# Editing an antibody Fv against a death-on-curing family protein

The target is a death-on-curing family protein from Actinomyces.

Target sequence: MTTDPSDKLFEFAVCYARTECSGSLISEHKLRSACGRPFQTFDGSLLHPTVVSQAAALLEGIVLAHAFDDGNKRTGWMTLIYFLACHRQTLRGISDAEGEEVVVSVVTHNLPLADFAGWIAQHLVPLTE

Starting Fv, numbered sequentially along its heavy (H:) and light (L:) chains: VH: QVQLVESGGGVVQPGRSLRLSCAASGFTFSDYYMHWVRQAPGKGLEWVAVISSGGDNTYSVDSVKGRFTISRDNSKNTLFLQMNSLRAEDTAVYYCAKEDYLFIGVGGMDVWGQGTTVTVSS VL: QSVLTQPPSVSAAPGQKVTISCSGSSSNIGGSLVSWYQQLPGTAPKLLIYDNSKRPSGIPDRFSGSKSGTSTTLGITGLQTGDEADYYCGTLDLRTGDYVFGGGTKLTVL

Predicted starting complex, target first:
């Protein structure tokens, strides 16, 4: 049994891409690196100190890694939602079109990572509500 | 050798309170989400509550909300369930369970205690 | 009554194969990773399968798991009398944040 939480995110992403997007994994090391971003440390401190900043780094990492032959944006989005749910949080008040637009803005670097984290925080609610 | 040992079960009347404890050893307790799961006699498993590794986020099933409180003391490697206003339907074996992955509560429970029995009867 | 639906019982002879199904929805089985638990009579549950199809150390490869859409299946080959137990699927529900179990399946080895 592995205890590394990045392995759980990796397994979710691979499963989602395969079953929902017909996407095949073409670079395992890039996906593992992307899934590790929430837990990265520097000098013993988390580079992303909040759940929100970790979620932002996770989505950015997956969509920029291009580790799948198809479905990278959808997989990145759903892995973000899964990560938030693992912390009993979710996003509310977002249409499908808004979600797609924000992911494109992250991919094209039109939305800086800190501003994407702020956007997540603006829509974040407890999962049980 | 990861171990979880529950205690504090007993026979109580409806409306009374009990506090369950779960002593953890053999792993870094403070790094894991922890769960309580119960099983009524002859019935299936029912998830009751979860607490984050730091103890700052808790969630519980609606049937126990407002009555049960999950908590932890990381300095003592101990998980707790405070059960107030007990009802006959709370009669069950109560298990504590450890999350399988560090820092996140994805719901794989890789280590379970042997359980402590709570009986609520008048 | 349970969020995830399992058959209440299955049976097969020693040496045979059995499958146990577990059906849910897009917010739980379809959107999350599934675990399976074995509960031998009079004992605590034990993790049998995690991440849909992976086995913890010490679980023999005659136990297998798979997932398709909103359904998951536990497969057991080479049945032994010691496999007689209750089996539960479990997963995180992304809509509610609850961990949800199936109702359990009693396996009888005849």
């Amino acid at each position: 049994m592995t205890t590394d939480p990045s392995d759980k995110l990796f397994e979710f992403a691979v499963c989602y891409a395969r079953t929902e997007c017909s996407g095949s994994l073409i670079s395992e090391h890039k996906l593992r690196s992307a899934c590790g971003r929430p837990f990265q440390t520097f000098d013993g401190s988390l580079l992303h100190p909040t759940v929100v900043s970790q979620a932002a780094a996770l989505l950015e990492g997956i969509v920029l890694a291009h580790a799948f032959d198809d479905g990278n944006k959808r997989t990145g989005w759903m892995t973000l939602i899964y990560f938030l749910a693992c912390h009993r949080q979710t996003l509310r008040g977002i249409s499908d079109a808004e979600g797609e637009e924000v992911v494109v803005s992250v991919v094209t670097h039109n939305l800086p990572l800190a501003d994407f984290a702020g956007w997540i925080a603006q829509h974040l609610v407890p999962l049980t509500e | 050798q990861v171990q979880l040992v529950e205690s504090g079960g007993g026979v109580v009347q409806p409306g009374r309170s009990l506090r369950l404890s779960c002593a953890a050893s053999g792993f870094t307790f403070s790094d894991y989400y922890m769960h309580w799961v119960r099983q009524a006699p002859g019935k299936g498993l029912e998830w009751v509550a979860v607490i984050s590794s730091g103890g700052d986020n808790t969630y519980s099933v609606d049937s126990v909300k407002g009555r049960f409180t999950i908590s932890r003391d990381n300095s003592k490697n101990t998980l707790f369930l405070q059960m107030n206003s007990l009802r006959a339907e709370d009669t069950a074996v109560y298990y504590c369970a450890k999350e399988d992955y560090l820092f996140i509560g994805v719901g794989g429970m890789d280590v379970w205690g042997q359980g402590t029995t709570v009986t609520v009867s008048s | 009554q349970s969020v995830l639906t399992q058959p209440p019982s299955v049976s097969a002879a020693p040496g045979q194969k059995v499958t146990i199904s577990c059906s849910g929805s897009s917010s739980n089985i379809g959107g999350s990773l599934v675990s399976w638990y074995q509960q031998l009579p009079g004992t605590a549950p034990k993790l049998l399968i995690y991440d849909n199809s992976k086995r913890p150390s010490g679980i023999p490869d005659r136990f297998s798991g798979s997932k398709s859409g909103t359904s998951t299946t536990l497969g057991i080959t080479g049945l032994q009398t010691g496999d007689e137990a209750d089996y539960y699927c479990g997963t995180l529900d992304l809509r509610t944040g609850d961990y949800v179990f199936g109702g359990g399946t009693k396996l009888t080895v005849l």

All structures and outcomes here are computed predictions, not measurements.

## 1. H:Phe103His + L:Gly97Leu

H:Phe103 in CDR-H3 only grazes target Pro5 and His87, while L:Gly97 in CDR-L3 hydrogen-bonds through its backbone to target Arg88. The predicted effect of the two edits is a large improvement, and this variant becomes the best design so far.

L:Leu97 keeps the backbone bond and rests its side chain against target Ala85, Arg88, Gln89 and Thr90. H:His103 remains marginal, and L:Asp51 stops packing against target Glu11. The surface newly covered by leucine is the likeliest source of the gain, although neither edit is tested alone.

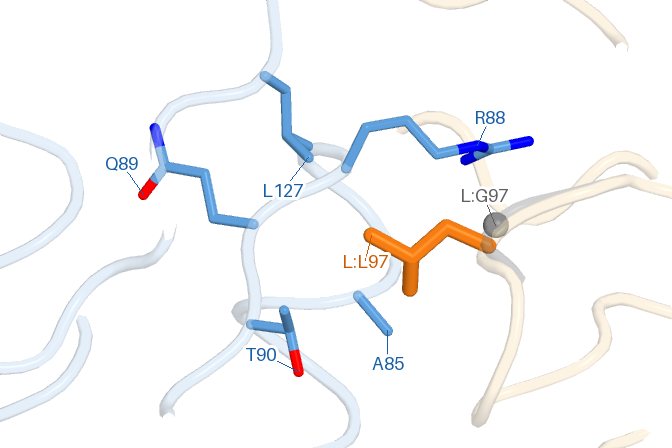
L:Gly97Leu near target Ala85, Arg88, Gln89 and Thr90, with the old residue gray, the new one orange and the target blue. The close-ups each come from a single predicted structure, whose polar contacts are dashed; a bond that most other predictions lack is treated as absent in the text.

## 2. L:Leu33Trp + L:Leu97Tyr

L:Leu33 in CDR-L1 lies against target Lys8, and L:Leu97 covers the patch around target Arg88. Carrying these edits, the binder is expected to attach far less firmly, so both leucines stay.

No reliable binding arrangement emerges. Either aromatic ring may be too bulky for a space that suits leucine.

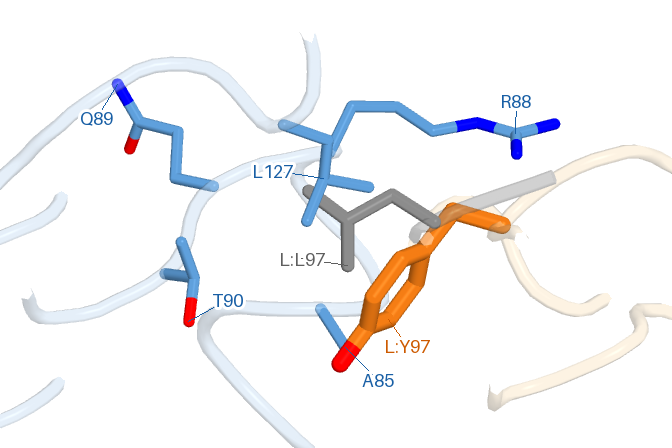
L:Leu97Tyr beside target Ala85, Arg88, Gln89, Thr90 and Leu127.

## 3. H:Ile104Arg

H:Ile104 in CDR-H3 nestles against target Pro5 and Lys8. With arginine here, the variant is predicted to underperform the best design so far by a wide margin.

The binder can no longer be placed with confidence. Isoleucine suits the proline ring and the hydrocarbon stem of lysine, whereas arginine probably brings unwanted length and a positive charge close to Lys8.

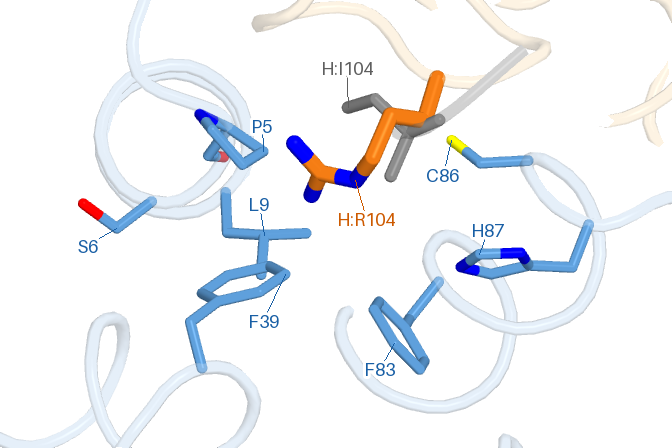
H:Ile104Arg overlaid on the earlier design's pose, near target Pro5, Leu9, Phe83 and His87.

## 4. H:Tyr59Leu + L:Leu92Val

H:Tyr59 in CDR-H2 contacts target Arg88 and Leu127, and L:Leu92 in CDR-L3 contacts target Ala85. The variant's computed affinity comes out far behind that of the best design so far.

Both smaller side chains merely brush the target. L:Leu97 also loses target Thr90, although H:Ile104 gains target Cys86. The replacements seem too short to fill this part of the interface.

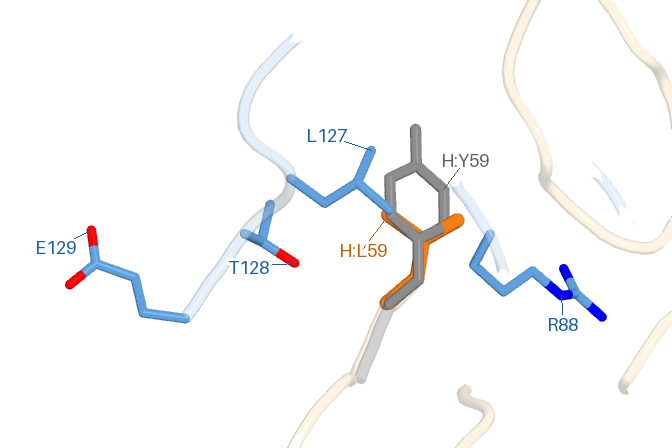
H:Tyr59Leu with target Arg88, Leu127, Thr128 and Glu129.

## 5. H:Tyr32Leu + H:Gly105Leu

H:Tyr32 in CDR-H1 hydrogen-bonds to target Thr2. In CDR-H3, the backbone of H:Gly105 bonds to target Arg88 and to the backbone of target Cys86. Adding these edits should make binding much weaker.

The modelled complex is too uncertain to show contacts. Glycine lets backbones approach closely, so a leucine at H:105 plausibly obstructs that approach, though the other edit may contribute.

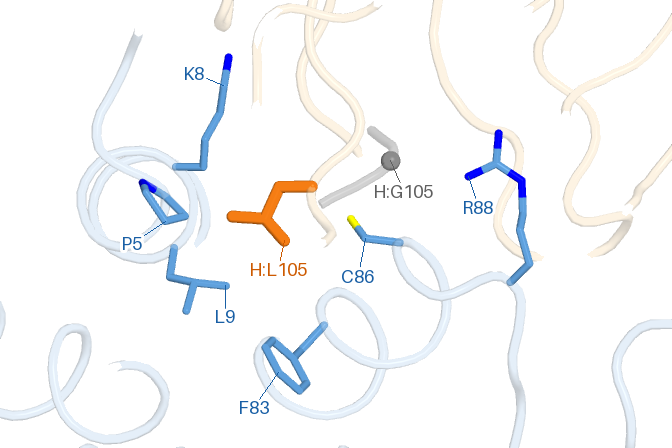
H:Gly105Leu among target Lys8, Phe83, Cys86 and Arg88.

## 6. H:Tyr33Lys + H:Asn57Ile

H:Tyr33 in CDR-H1 both packs against and hydrogen-bonds to target His87, while H:Asn57 in CDR-H2 skims target Gln89. Under these edits, predicted affinity goes down sharply.

The variant has no dependable placement on the target. A flexible, charged lysine is probably a poor substitute for the ring and hydroxyl that meet His87, but its effect cannot be separated from that of the isoleucine.

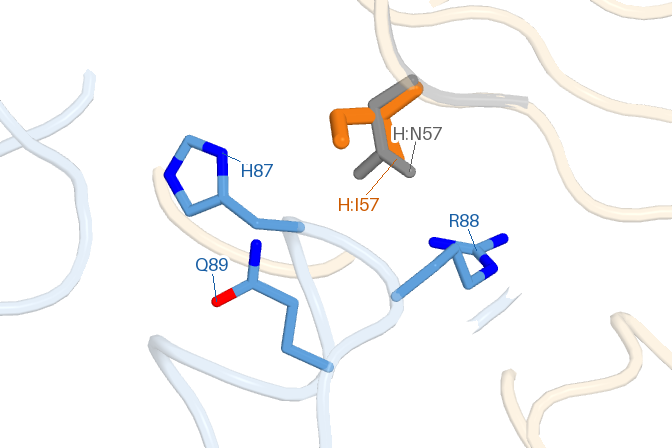
H:Asn57Ile overlaid on the earlier design's pose, beside target His87, Arg88 and Gln89.

## 7. H:Ile104Thr

This edit keeps the branched shape of H:Ile104, which touches target Pro5 and Lys8, but makes it smaller and more polar. The prediction is a large impairment.

Again the binding geometry is unresolved. Since both arginine and threonine fare badly, the position appears to need a nonpolar side chain of about isoleucine's size.

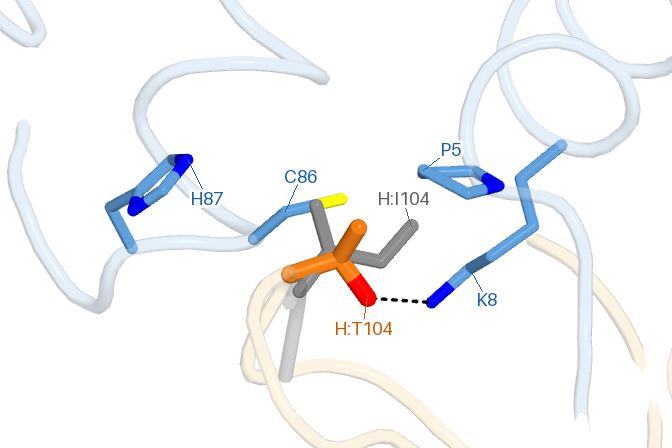
H:Ile104Thr with target Pro5, Lys8, Cys86 and His87.

## 8. H:Val50Trp

H:Val50 in CDR-H2 sits against target Arg88. Carrying tryptophan here, the binder is predicted to attach much less firmly.

H:Trp50 still meets Arg88, and H:Asp110 gains target Met1, but L:Leu97 loses target Thr90. Aromatic rings often stack well on arginine, yet this arginine is already surrounded by binder residues, and extra bulk may disturb their fit.

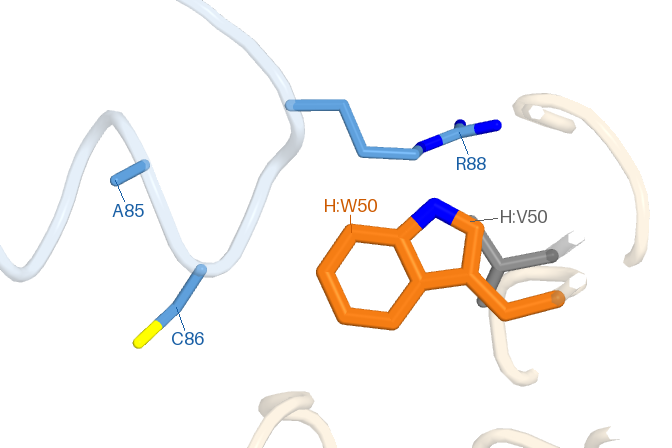
H:Val50Trp near target Ala85, Cys86 and Arg88.

## 9. H:Tyr101Trp

H:Tyr101 in CDR-H3 lies along target Thr3, Asp4, Pro5 and Lys8. In the prediction, the tryptophan variant underperforms the best design so far.

The larger ring trades Pro5 for target Asp7. Elsewhere, L:Leu92 gains target Cys86 and L:Leu97 loses target Thr90. Tyrosine may simply fit the proline better, so even an exchange between aromatics can carry a cost.

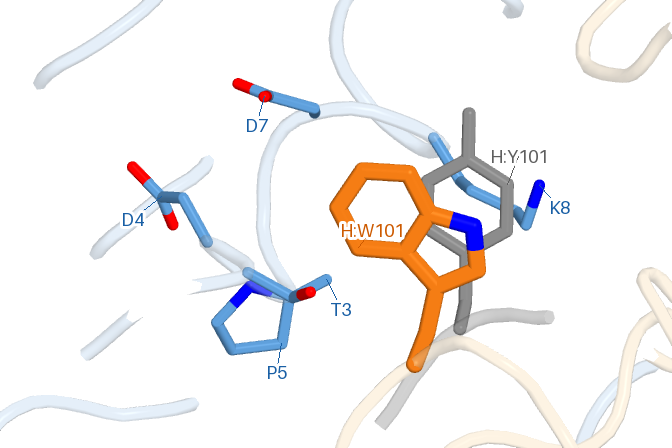
H:Tyr101Trp along target Thr3, Asp4, Pro5, Asp7 and Lys8.

## 10. L:Lys54Arg

L:Lys54 in CDR-L2 packs against target Glu11 and forms a salt bridge with it. Set against the best design so far, the variant's modelled affinity comes out about even, and lysine is retained.

Arginine keeps the salt bridge without the packing, while L:Leu33 picks up Glu11 and H:Asp110 picks up target Met1. Either positive side chain seems able to serve here.

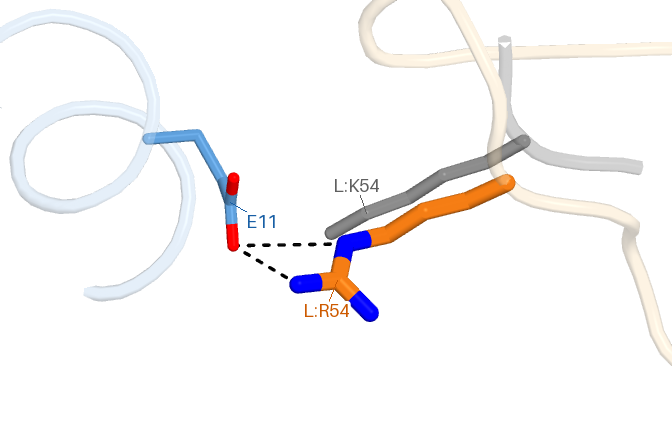
L:Lys54Arg beside target Glu11.

## 11. H:Val50Tyr + H:Tyr101Glu

H:Val50 touches target Arg88, and H:Tyr101 covers target Thr3, Asp4, Pro5 and Lys8. Together, these edits are expected to make binding far weaker.

H:Tyr50 stays on Arg88. H:Glu101 keeps Thr3 and Lys8 and hydrogen-bonds to the Asp4 backbone, but gives up Pro5. Despite some new packing elsewhere, H:Tyr59 loses Arg88, H:Leu102 loses its backbone bond to Thr3, and L:Leu97 loses target Thr90. As in variants 8 and 9, crowding at H:50 and poorer coverage of Pro5 are plausible causes.

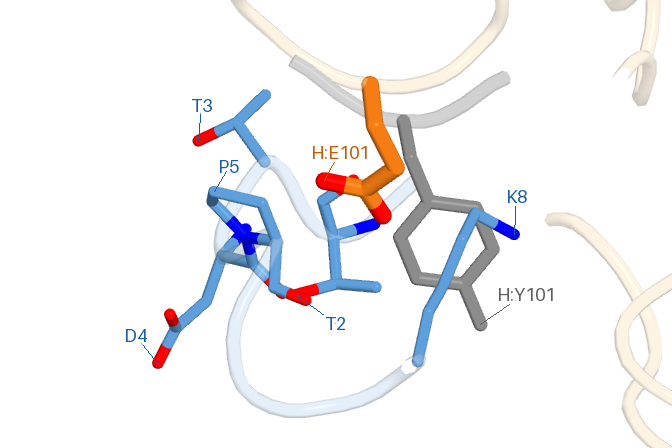
H:Tyr101Glu with target Thr2, Thr3, Asp4, Pro5 and Lys8.

## 12. H:Tyr32Phe

H:Tyr32 hydrogen-bonds to target Thr2, and this edit removes its hydroxyl. Predicted affinity holds roughly steady, and the edit is not carried forward.

Phenylalanine makes no lasting contact with the target. The bond therefore seems to be worth little, perhaps because water can replace it so near the end of the target chain.

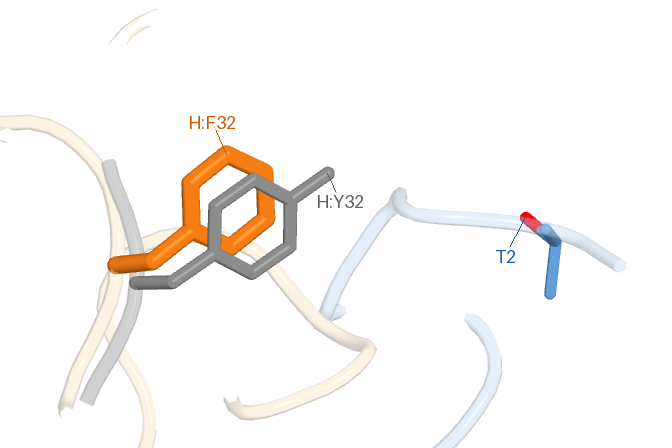
H:Tyr32Phe near target Thr2.

## 13. H:Asp100Glu + L:Tyr50His

H:Asp100 in CDR-H3 grazes target Met1 and Thr3, while the framework residue L:Tyr50 has no consistent target contact. The computed effect is an improvement, making this variant the best design so far.

H:Glu100 only skims target Thr2 and Thr3, and L:His50 likewise finds no steady partner. L:Leu33 gains packing against target Glu11, but that also occurs in variant 10 without benefit. The contacts do not explain the gain, and neither edit can be credited alone.

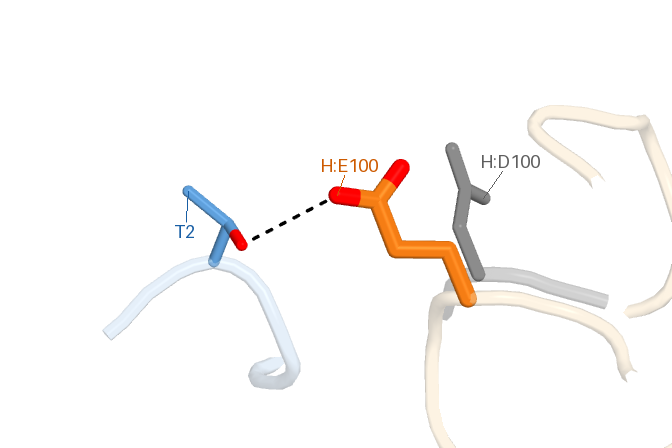
H:Asp100Glu near target Thr2.

## 14. H:Tyr101Arg + L:Ser32Asn

H:Tyr101 now spans target Thr2 through Pro5 as well as Lys8. L:Ser32 in CDR-L1 lightly touches target Phe12 and Tyr82. With these edits, the binder is predicted to attach far less firmly.

No trustworthy complex is obtained. Arginine removes the ring that covers Pro5 and may be repelled by Lys8, although a contribution from the asparagine cannot be excluded.

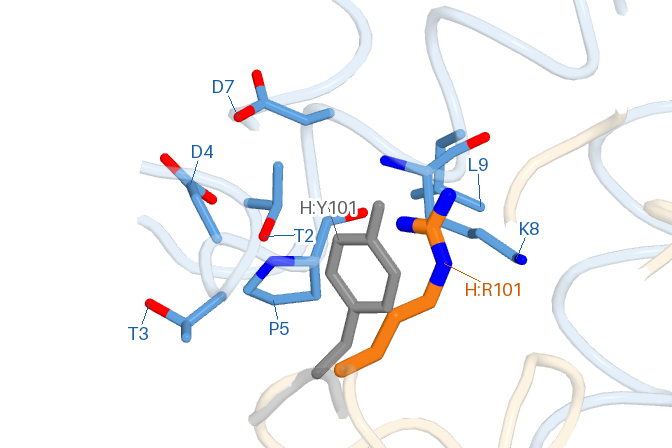
H:Tyr101Arg overlaid on the earlier design's pose, near target Thr3, Asp4, Pro5 and Lys8.

## 15. L:Leu92Tyr

L:Leu92 rests against target Ala85. The tyrosine variant is computed to fall far short of the best design so far.

Its position on the target is uncertain, possibly because the ring cannot fit against the helix bearing Ala85. Together with variant 4, which includes a valine here, this suggests that leucine is near the preferred size.

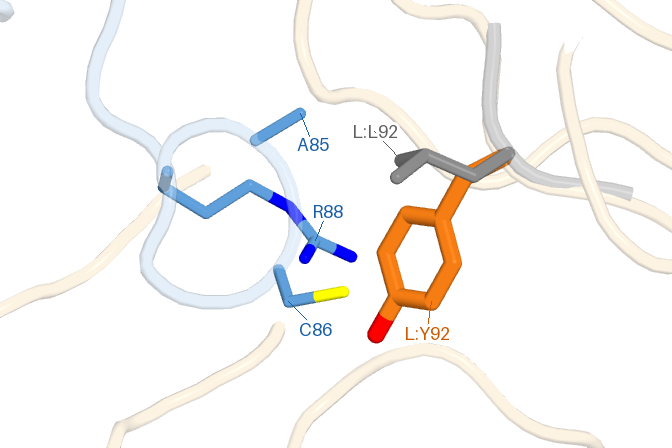
L:Leu92Tyr overlaid on the earlier design's pose, beside target Ala85, Cys86 and Arg88.

## 16. H:Val106Ala

H:Val106 in CDR-H3 contacts target Lys8 and Cys86. The alanine variant's predicted affinity comes out ahead, and it becomes the best design so far.

Alanine keeps Lys8 and gives up Cys86, so added contact does not account for the result. A smaller, unbranched side chain may ease strain beside H:Gly105, where the loop approaches the target closely.

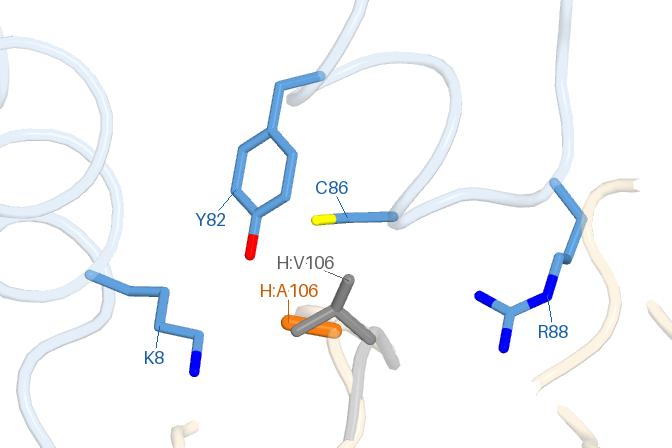
H:Val106Ala among target Lys8, Tyr82, Cys86 and Arg88.

## 17. H:Asn57Asp + H:Ile104Thr

H:Asn57 now hydrogen-bonds to the backbone of target His87, and H:Ile104 still meets target Pro5 and Lys8. Adding these edits is expected to weaken binding greatly, and neither is kept.

The prediction settles on no convincing arrangement. Threonine alone is damaging in variant 7 and could explain this result too. Aspartate lacks asparagine's hydrogen-bond donor, but its separate effect is unknown.

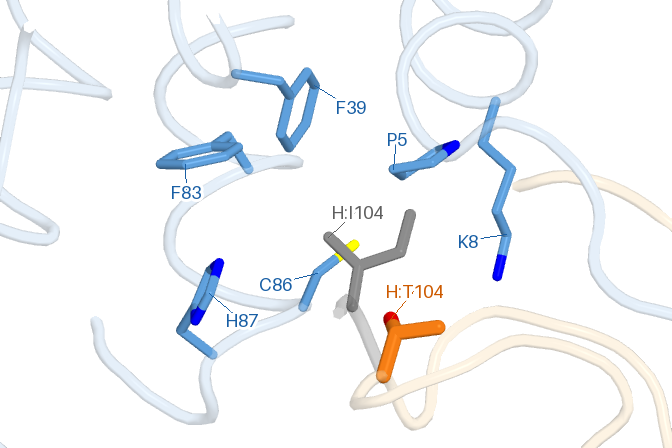
H:Ile104Thr near target Pro5, Lys8, Phe83, Cys86 and His87.

## The resulting design

The best design overall is variant 16, which carries H:Asp100Glu + H:Phe103His + H:Val106Ala + L:Tyr50His + L:Gly97Leu. It is predicted to bind far better than the starting Fv, and its interface is modelled with confidence.

Final sequence: VH: QVQLVESGGGVVQPGRSLRLSCAASGFTFSDYYMHWVRQAPGKGLEWVAVISSGGDNTYSVDSVKGRFTISRDNSKNTLFLQMNSLRAEDTAVYYCAKEEYLHIGAGGMDVWGQGTTVTVSS VL: QSVLTQPPSVSAAPGQKVTISCSGSSSNIGGSLVSWYQQLPGTAPKLLIHDNSKRPSGIPDRFSGSKSGTSTTLGITGLQTGDEADYYCGTLDLRTLDYVFGGGTKLTVL

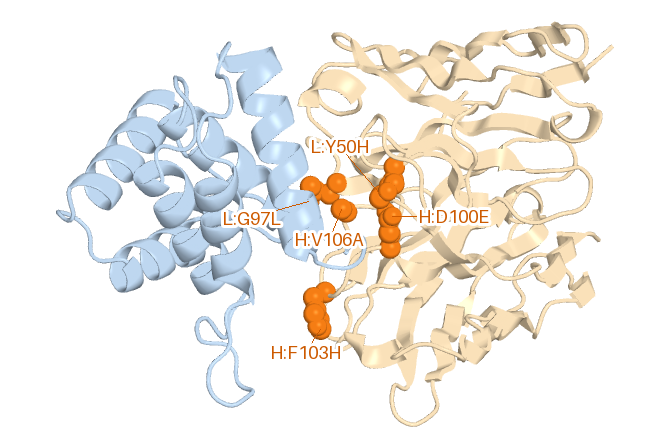
The final complex, with the target pale blue, the binder pale orange and the side chains that differ from the start as orange spheres.

## What this target wants from a binder

Around target Pro5 and Lys8, the predictions favor a tyrosine ring at H:101 and a nonpolar isoleucine at H:104. The same loop makes backbone bonds from H:Leu102 to target Thr3 and from H:Gly105 to target Cys86 and Arg88. Small residues appear to suit this close approach, with glycine at H:105 and alanine at H:106.

Around target Arg88, they favor leucines at L:92 and L:97, a compact valine at H:50 and tyrosine at H:59, with H:Tyr33 and H:Asn57 hydrogen-bonding to target His87. Several of these preferences rest on paired edits and are correspondingly less certain. The light chain also supplies complementary charges: L:Asp51 pairs with target Lys8, and either lysine or arginine at L:54 pairs with target Glu11, while L:Leu33 packs alongside.

The predictions disfavor large aromatics at H:50 and L:92, polar or charged side chains at H:104, and every tested variant that replaces H:Tyr101. Shortening H:59 and L:92 together is also costly, as is enlarging L:33 and L:97 together. Overall, they favor covering open target surface while preserving backbone bonds and keeping extra bulk out of sites that are already filled.